# A minibinder for a Pseudoalteromonas carboxymuconolactone decarboxylase-like domain-containing protein

Target sequence: MTRIKPVDPSTAEGKTKEVLDLAQKQFGDIPNAFKTLASSPAVLEAFLGLSNSLVKGLLTPTLREQIALSVAGKNNCDYCASAHTAIGGMLGLSKKEMALNLKSQSDEPRTQGILQFVNHIVDSRGQIYDMEFIRLKELHLSDAEISEVVAHTAMNIFTTYYHIIAQTEVDYPLVKAQSK

Starting binder: SKEIAEMYQKMSSGDRMILRRLYRMYKKSPDDPAIRKRLEAFLENFPEFKKQFKEVLEYMEEEDEEEEEEEEEEQ

Here is the predicted structure of the unmutated complex.
């Protein structure tokens, strides 16, 4: 049972309809994540705006999904794990790699270092040690790339907190964020 | 076909979004075997669509054409 009632796009009006129509056009359908966020059109619009700006940045599409999977696993968001596994597969990530990403791990060492940093951001609420920042520079991340990793981490903290609280119904093949 | 349309409308919204985005990737690069493999892998979750792969592609193209026509009419 959901906590936050999803908006029915067929009856939406005003600003809510406007934002949902844009999402329909951009994505071809409106997943449950957007229907629930649309309970406040300001919230949905803010999320889409941030997401649309960040996709123009330096991080690759696959790395962005790997960050999303790491936060989903860390925060135990099954909706987010399911959605980002579906999107990651669409982008060519293997199921094995994505299962690692849910644990903040990767078969690619540079990616693993980035996901460990993401994990530490969540654990410490940003209070990382200087040595962790030095390790990122040793992985050849620029200040711009680090800024984008931080922004993606925060965006996924928002979406994981939101969908956990809202109890958004999973509308992708189910993936448990934390397997036993 | 009517069978494919009915099955598509019964899909969850998230799954329809993924199928639609995969089809658009396939349309842009139809000779890329990696993209075809991803589309086929997604359809493993939908055995009826997998059995009717060509019909699914036709349905997705019809949906894209209808959206383009609606956009033109709204101007």
């Amino acid at each position: 049972m959901t906590r936050i009632k999803p908006v029915d796009p067929s009856t939406a009006e005003g600003k809510t309809k406007e934002v949902l129509d844009l999402a329909q056009k951009q994505f071809g359908d409106i997943p449950n994540a957007f229907k629930t966020l649309a309970s406040s059109p300001a919230v949905l619009e803010a999320f889409l705006g941030l997401s649309n700006s960040l996709v123009k940045g330096l991080l690759t599409p696959t790395l962005r999904e790997q960050i999303a999977l790491s936060v989903a696993g860390k925060n135990n968001c099954d909706y987010c794990a399911s959605a980002h596994t579906a999107i990651g597969g669409m982008l060519g990530l293997s199921k094995k790699e994505m299962a690692l990403n849910l644990k903040s791990q990767s078969d690619e060492p540079r990616t693993q270092g980035i996901l460990q940093f993401v994990n530490h951001i969540v654990d410490s609420r940003g209070q990382i040690y200087d040595m962790e920042f030095i390790r990122l520079k040793e992985l050849h991340l620029s200040d711009a790339e680090i800024s984008e990793v931080v922004a993606h981490t925060a965006m996924n903290i928002f979406t994981t907190y939101y969908h956990i609280i809202a109890q958004t119904e999973v509308d992708y093949p189910l993936v448990k964020a934390q397997s036993k | 076909s009517k069978e494919i349309a009915e099955m598509y409308q019964k899909m969850s919204s998230g799954d329809r979004m993924i199928l639609r985005r995969l089809y658009r990737m396939y349309k842009k690069s139809p000779d890329d075997p990696a993209i075809r493999k991803r589309l086929e892998a997604f359809l493993e979750n939908f055995p009826e669509f997998k059995k009717q792969f060509k019909e699914v592609l036709e349905y997705m193209e019809e949906e894209d054409e209808e959206e383009e026509e609606e956009e033109e009419e709204e101007q």

All structures and binding effects described here, however plausible, were computed rather than measured.

## Helix 2 of the binder

The first mutant combined S13N and R16N. In the starting design, which served as the template, Ser13 touched the target's Pro31 and hydrogen-bonded to its Lys35 and Ile30 backbone, while Arg16 formed a salt bridge with its Asp29. Compared with the template, the pair produced much looser predicted binding. No reliable pose emerged. Asparagine is bulkier than serine and lacks arginine's charge, so either replacement could have been responsible.

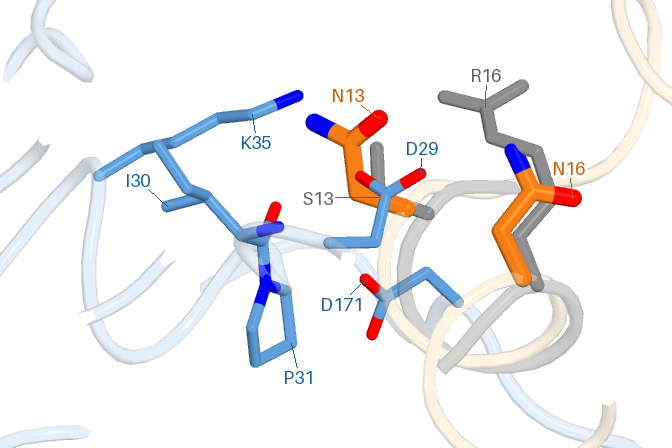
S13N and R16N overlaid on the template's pose near target Asp29, Ile30, Pro31 and Lys35, with old side chains gray, new ones orange and target residues blue. In every panel, a dashed line is a polar contact in that particular model; the text follows the consensus of the predictions, so the two can differ.

L22Q replaced a leucine that lay against the target's Met90. In this binder, it sharply reduced predicted binding. The model could not place the mutant with confidence, perhaps because a polar amide makes a poor partner for a nonpolar methionine.

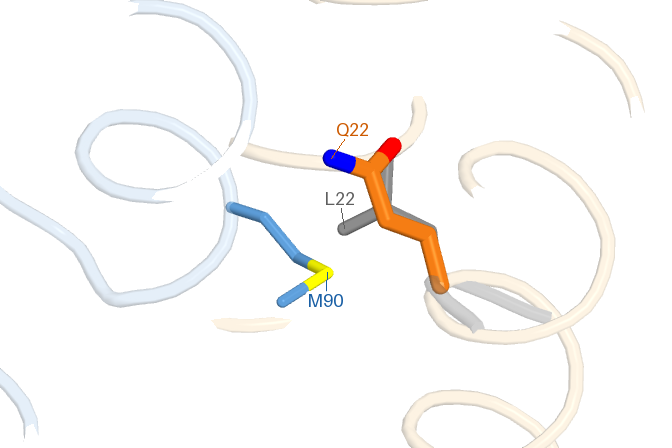
L22Q overlaid on the template's pose beside target Met90.

G14T added a side chain to a glycine whose backbone hydrogen-bonded to the target's Asp171. The change seemed to hurt predicted binding badly, and the binding mode became uncertain. Such a close backbone approach probably left no room for branched threonine.

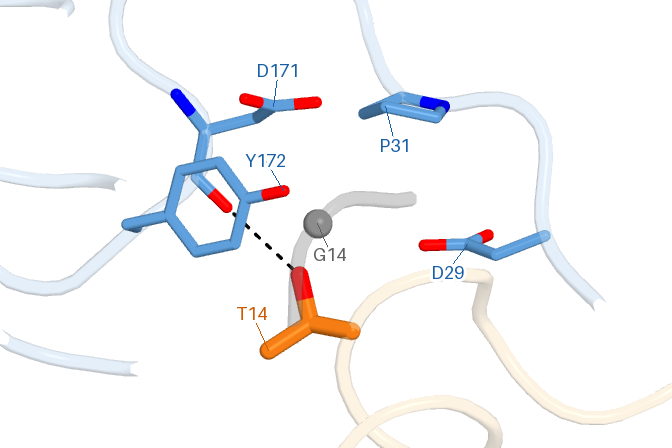
G14T with target Asp29, Pro31, Asp171 and Tyr172.

I18R and E71Y came together. Ile18 nestled among the target's Ala86, Ile87 and Tyr172, and Glu71, in binder helix 5, touched its Lys25. In the template, the pair appeared highly unfavorable to predicted binding, and no dependable complex resulted. A long, charged arginine in a hydrophobic patch was the likelier cause, though neither replacement was tested alone.

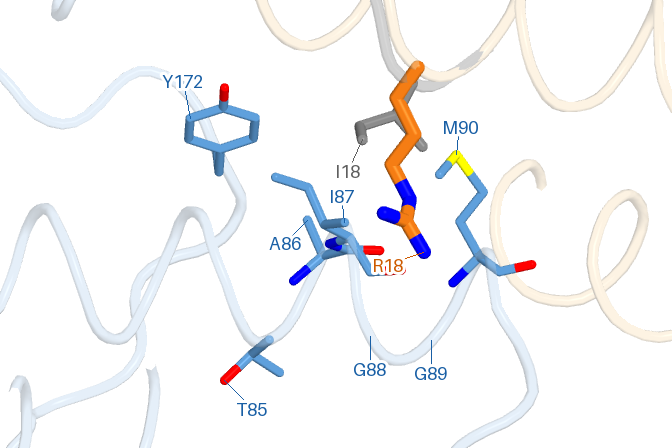
I18R overlaid on the template's pose near target Ala86, Ile87, Met90 and Tyr172.

G14Y put an aromatic ring on the glycine bonded to the target's Asp171. This mutant was predicted to bind far more loosely than the template, with no settled pose. That two such different side chains fared alike suggested a simple lack of space.

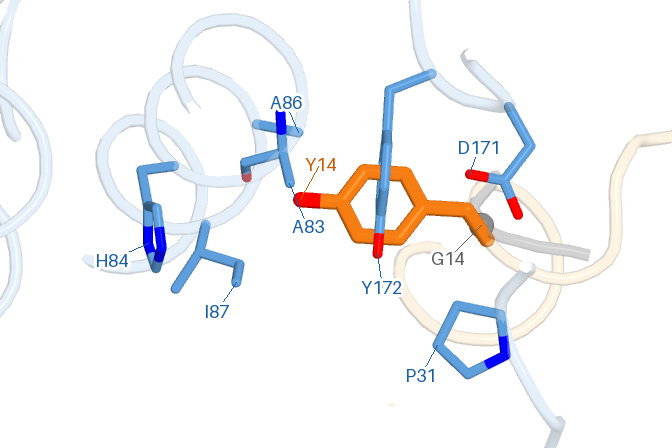
G14Y overlaid on the template's pose near target Pro31, Ile87, Asp171 and Tyr172.

I18V shortened the isoleucine on the target's Ala86, Ile87 and Tyr172, and the accompanying L39M altered a helix 3 leucine with no lasting target contact. Together they greatly reduced predicted binding, leaving the binder's position in doubt. Valine may have underfilled the patch, or Met39 may have disturbed the binder's own packing.

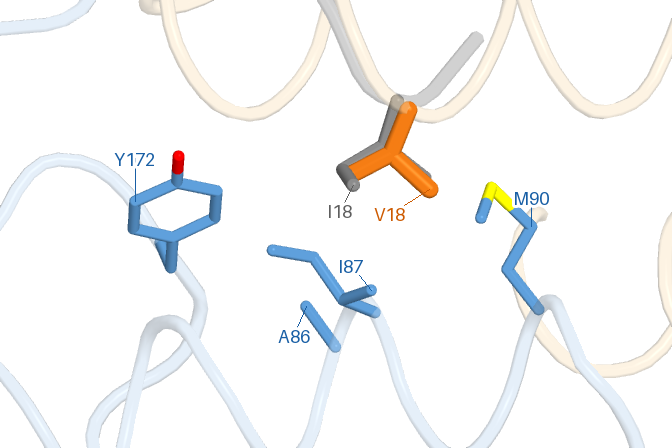
I18V with target Ala86, Ile87, Met90 and Tyr172.

R24Y replaced an arginine that only grazed the target from Lys25 to Gly28. The change seemed to do considerable harm to predicted binding, and no convincing pose was found. The arginine's faint contacts did not explain so large an effect.

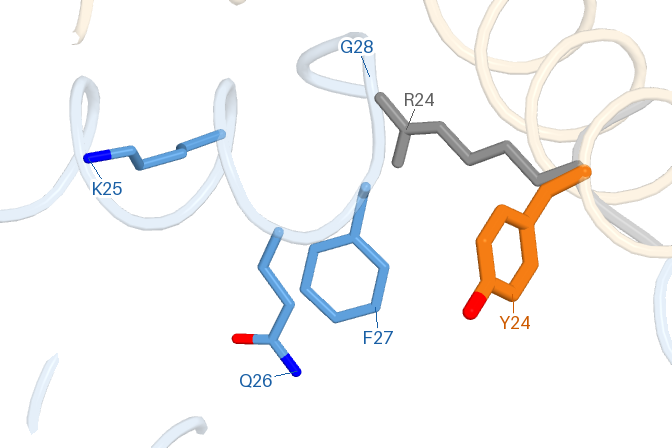
R24Y overlaid on the template's pose beside target Lys25, Gln26, Phe27 and Gly28.

## The target loop around Asp171

D15S replaced an aspartate that shared a backbone-to-backbone hydrogen bond with the target's Asp171. Placed in the template, it appeared highly favorable to predicted binding, and this mutant became the new template. Ser15 kept that bond and added another to the Asp171 backbone. The binder's Phe42, Asn45 and Phe46 settled against the target's Pro173, although packing of Arg16 on target Asp29 and of Glu71 on target Lys25 was lost. A small, neutral hydroxyl probably relieved repulsion between the two aspartates and let helix 3 approach the loop.

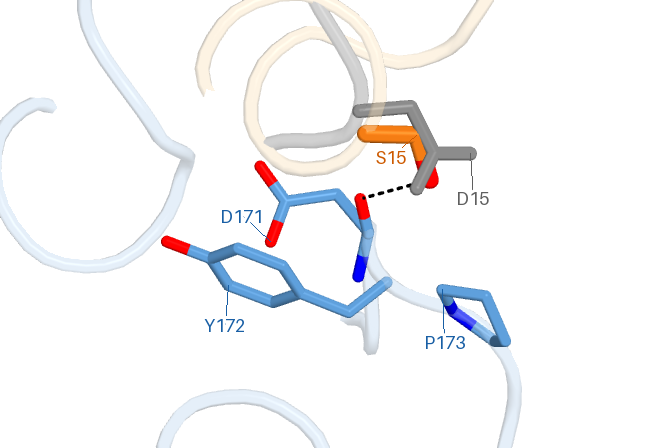
D15S with target Asp171, Tyr172 and Pro173.

F42I removed the ring now resting on the target's Pro173. Relative to the new template, it produced much looser predicted binding. Ile42 touched target Gly89 and Met90 instead. The binder's Asn45 left Pro173 and its Arg38 lost a hydrogen bond to the Met90 backbone, outweighing, it seemed, contacts gained by Ser13 and Arg16. Aromatic faces pack well on proline, and isoleucine offers no such surface.

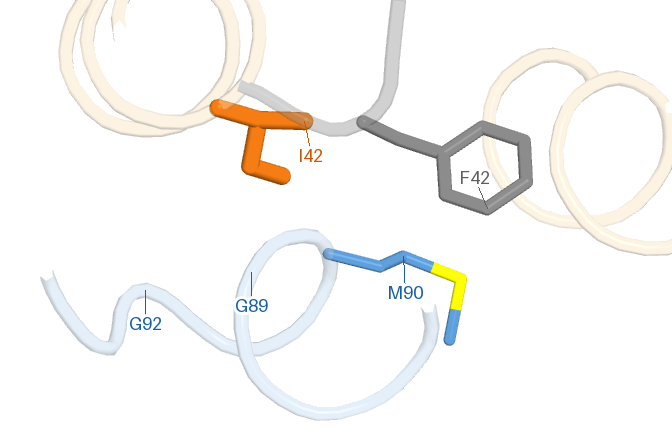
F42I with target Gly89, Met90 and Gly92, the old binder overlaid on the new pose.

N45S shortened another side chain touching the target's Pro173. In this binder, it did not appreciably alter predicted binding and was not retained. Ser45 still reached the proline, suggesting that the amide was dispensable.

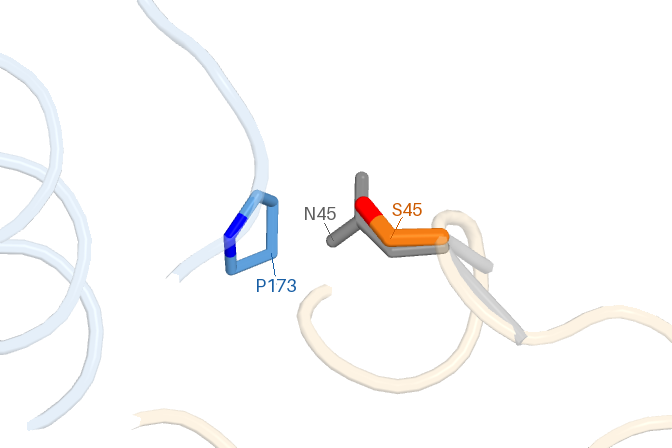
N45S beside target Pro173.

## Packing around the target's Met90 and Pro173

R21M and K27R were paired. Arg21 lay on the target's Met90, while Lys27 had no persistent target contact. The changes seemed to do little for predicted binding, and the template stayed. Met21 touched both Met90 and target Phe27, and Arg27 remained unengaged. The binder's Arg16 regained its packing on target Asp29, and its Ser13 traded a hydrogen bond with target Lys35 for bonds to Ile30 and Asp171. Methionine plausibly stood in for the nonpolar stem of arginine.

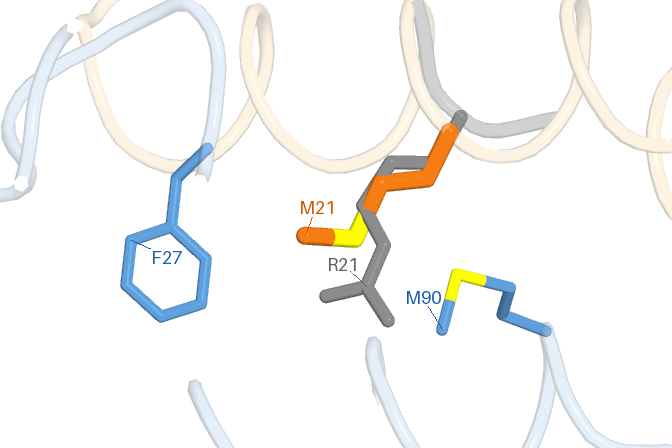
R21M with target Phe27 and Met90.

I18M and R38G altered two contacts at once. Ile18 sat on the target's Ala86, Ile87 and Tyr172, while Arg38 hydrogen-bonded to the backbone of its Met90 and Leu91 and touched Leu91 and Gly92. In the template, the pair appeared strongly unfavorable to predicted binding, and no trustworthy pose remained. Glycine would forfeit the side-chain bonds and loosen helix 3, while unbranched methionine might fit the patch poorly. Their effects could not be separated.

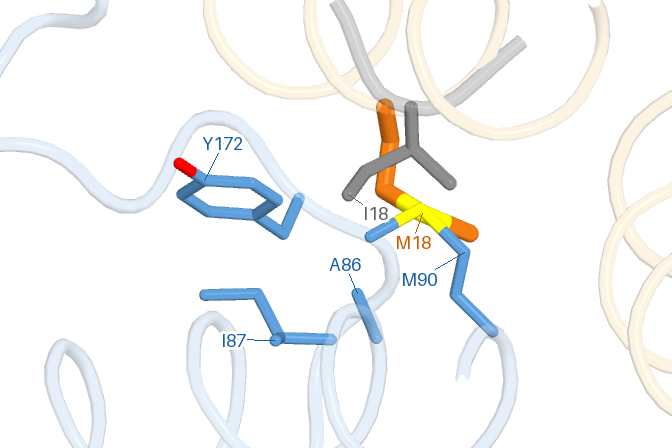
I18M with target Ala86, Ile87, Met90 and Tyr172.

F42W and N45W enlarged two residues lying on the target's Pro173. Compared with the template, they produced looser predicted binding. Both tryptophans touched the proline, Trp42 also reached target Ala86, and Arg16 again packed on target Asp29, but the binder's Phe46 lost contact with Pro173. Two bulky rings may have overcrowded the site.

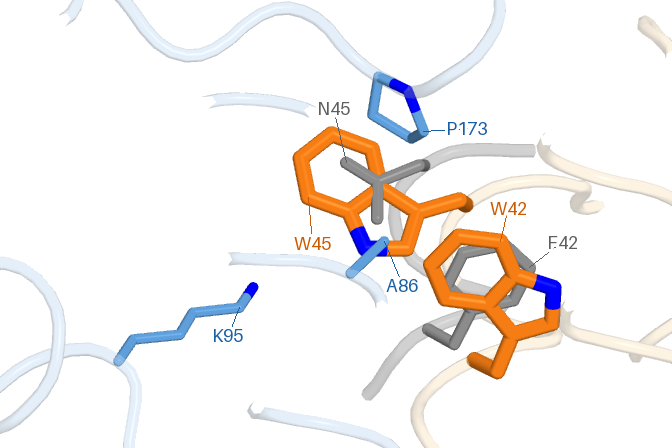
F42W and N45W with target Ala86, Lys95 and Pro173.

## The edges of the interface

S12P and E63L came together. Ser12, in the loop before helix 2, touched the target's Asp171 and hydrogen-bonded to its backbone, whereas Glu63, in helix 5, made no regular target contact. The pair boosted predicted binding, and both were carried into the template. Pro12 kept the packing without the hydrogen bond, and neighboring Ser13 gained hydrogen bonds to the target's Asn32, Asp171 and Ile30 backbone. Proline may have stiffened the loop and positioned Ser13, but Leu63, though still not in contact, could also have contributed.

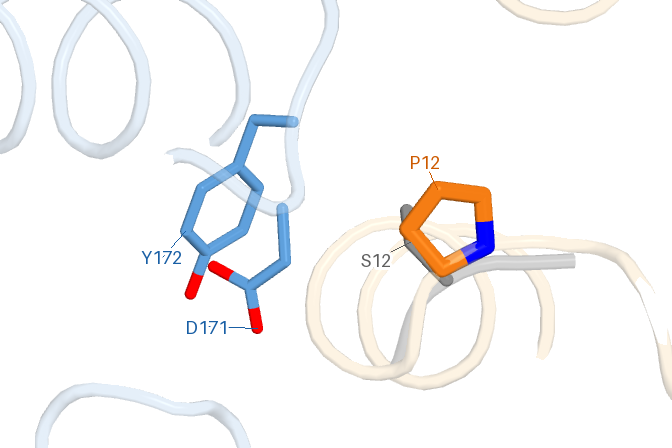
S12P with target Asp171 and Tyr172.

S29D changed a loop serine with no stable target contact, and its partner E71D shortened a glutamate that just brushed the target's Lys25. The changes seemed to do essentially nothing to predicted binding and were not kept. The binder's new Asp29 stayed unengaged, while Asp71 formed a salt bridge with Lys25. Water competes strongly for such peripheral ion pairs, which may explain the lack of benefit.

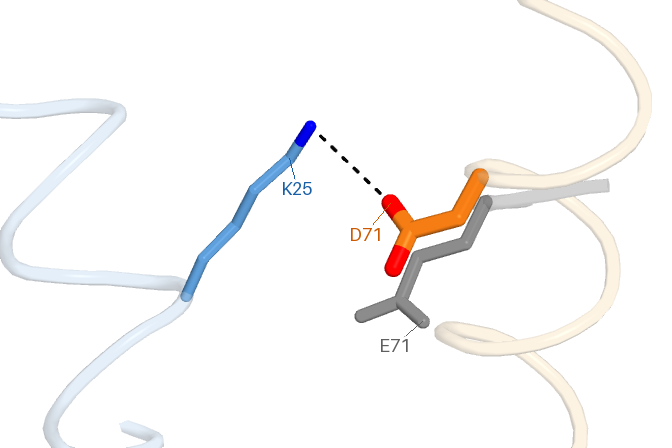
E71D beside target Lys25.

K27R, now on its own, replaced a lysine that did not consistently reach the target. In the template, it appeared inconsequential for predicted binding and was left out. Arg27 kept the charge and likewise made no lasting contact, which suggested that its earlier partner, R21M, had also been roughly neutral.

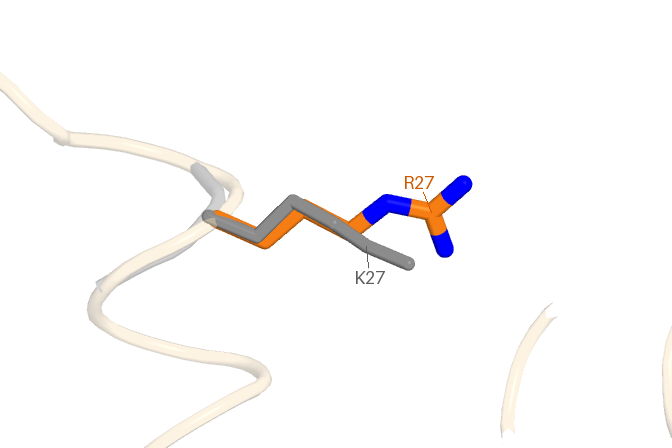
K27R, with no target residue close enough to be drawn.

## What the target wants from a binder

The best design carried S12P, D15S and E63L. It had a confidently modelled interface and was predicted to bind far better than the starting binder.

Final binder: SKEIAEMYQKMPSGSRMILRRLYRMYKKSPDDPAIRKRLEAFLENFPEFKKQFKEVLEYMEELDEEEEEEEEEEQ

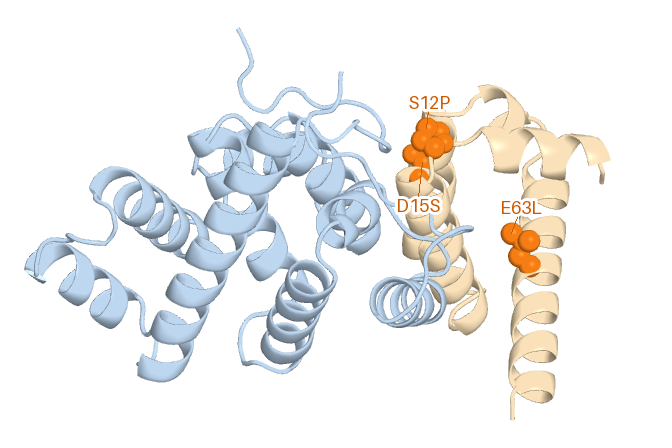
The whole final complex, with the target pale blue, the binder pale orange and side chains that differ from the start as orange spheres.

The predictions favored a helix whose first turn fitted closely against the target's Asp171, with glycine at binder position 14 and small, neutral serine at 15. Proline at 12 was favored in company with Leu63. Nearby, Ser13 supplied hydrogen bonds and Arg16 paired with the target's Asp29.

Further along, the favored surface was hydrophobic. The binder's Met17 covered target Phe27, Pro31 and Tyr172, Ile18 lay on Ala86, Ile87 and Tyr172, and Arg21, Leu22 and Met25 gathered around Met90. From helix 3, Phe42 met the target's Pro173, and Arg38 bonded to the backbone of its Met90 and Leu91. Positions 21, 27, 29, 45 and 71 tolerated modest changes without predicted gain.

The predictions argued against added bulk at binder position 14, a negative charge at 15, a polar amide at 22, tyrosine at 24, isoleucine at 42 and paired tryptophans at 42 and 45. They also favored leaving Ser13, Arg16, Ile18 and Arg38 intact, although those residues were only ever replaced in double mutants.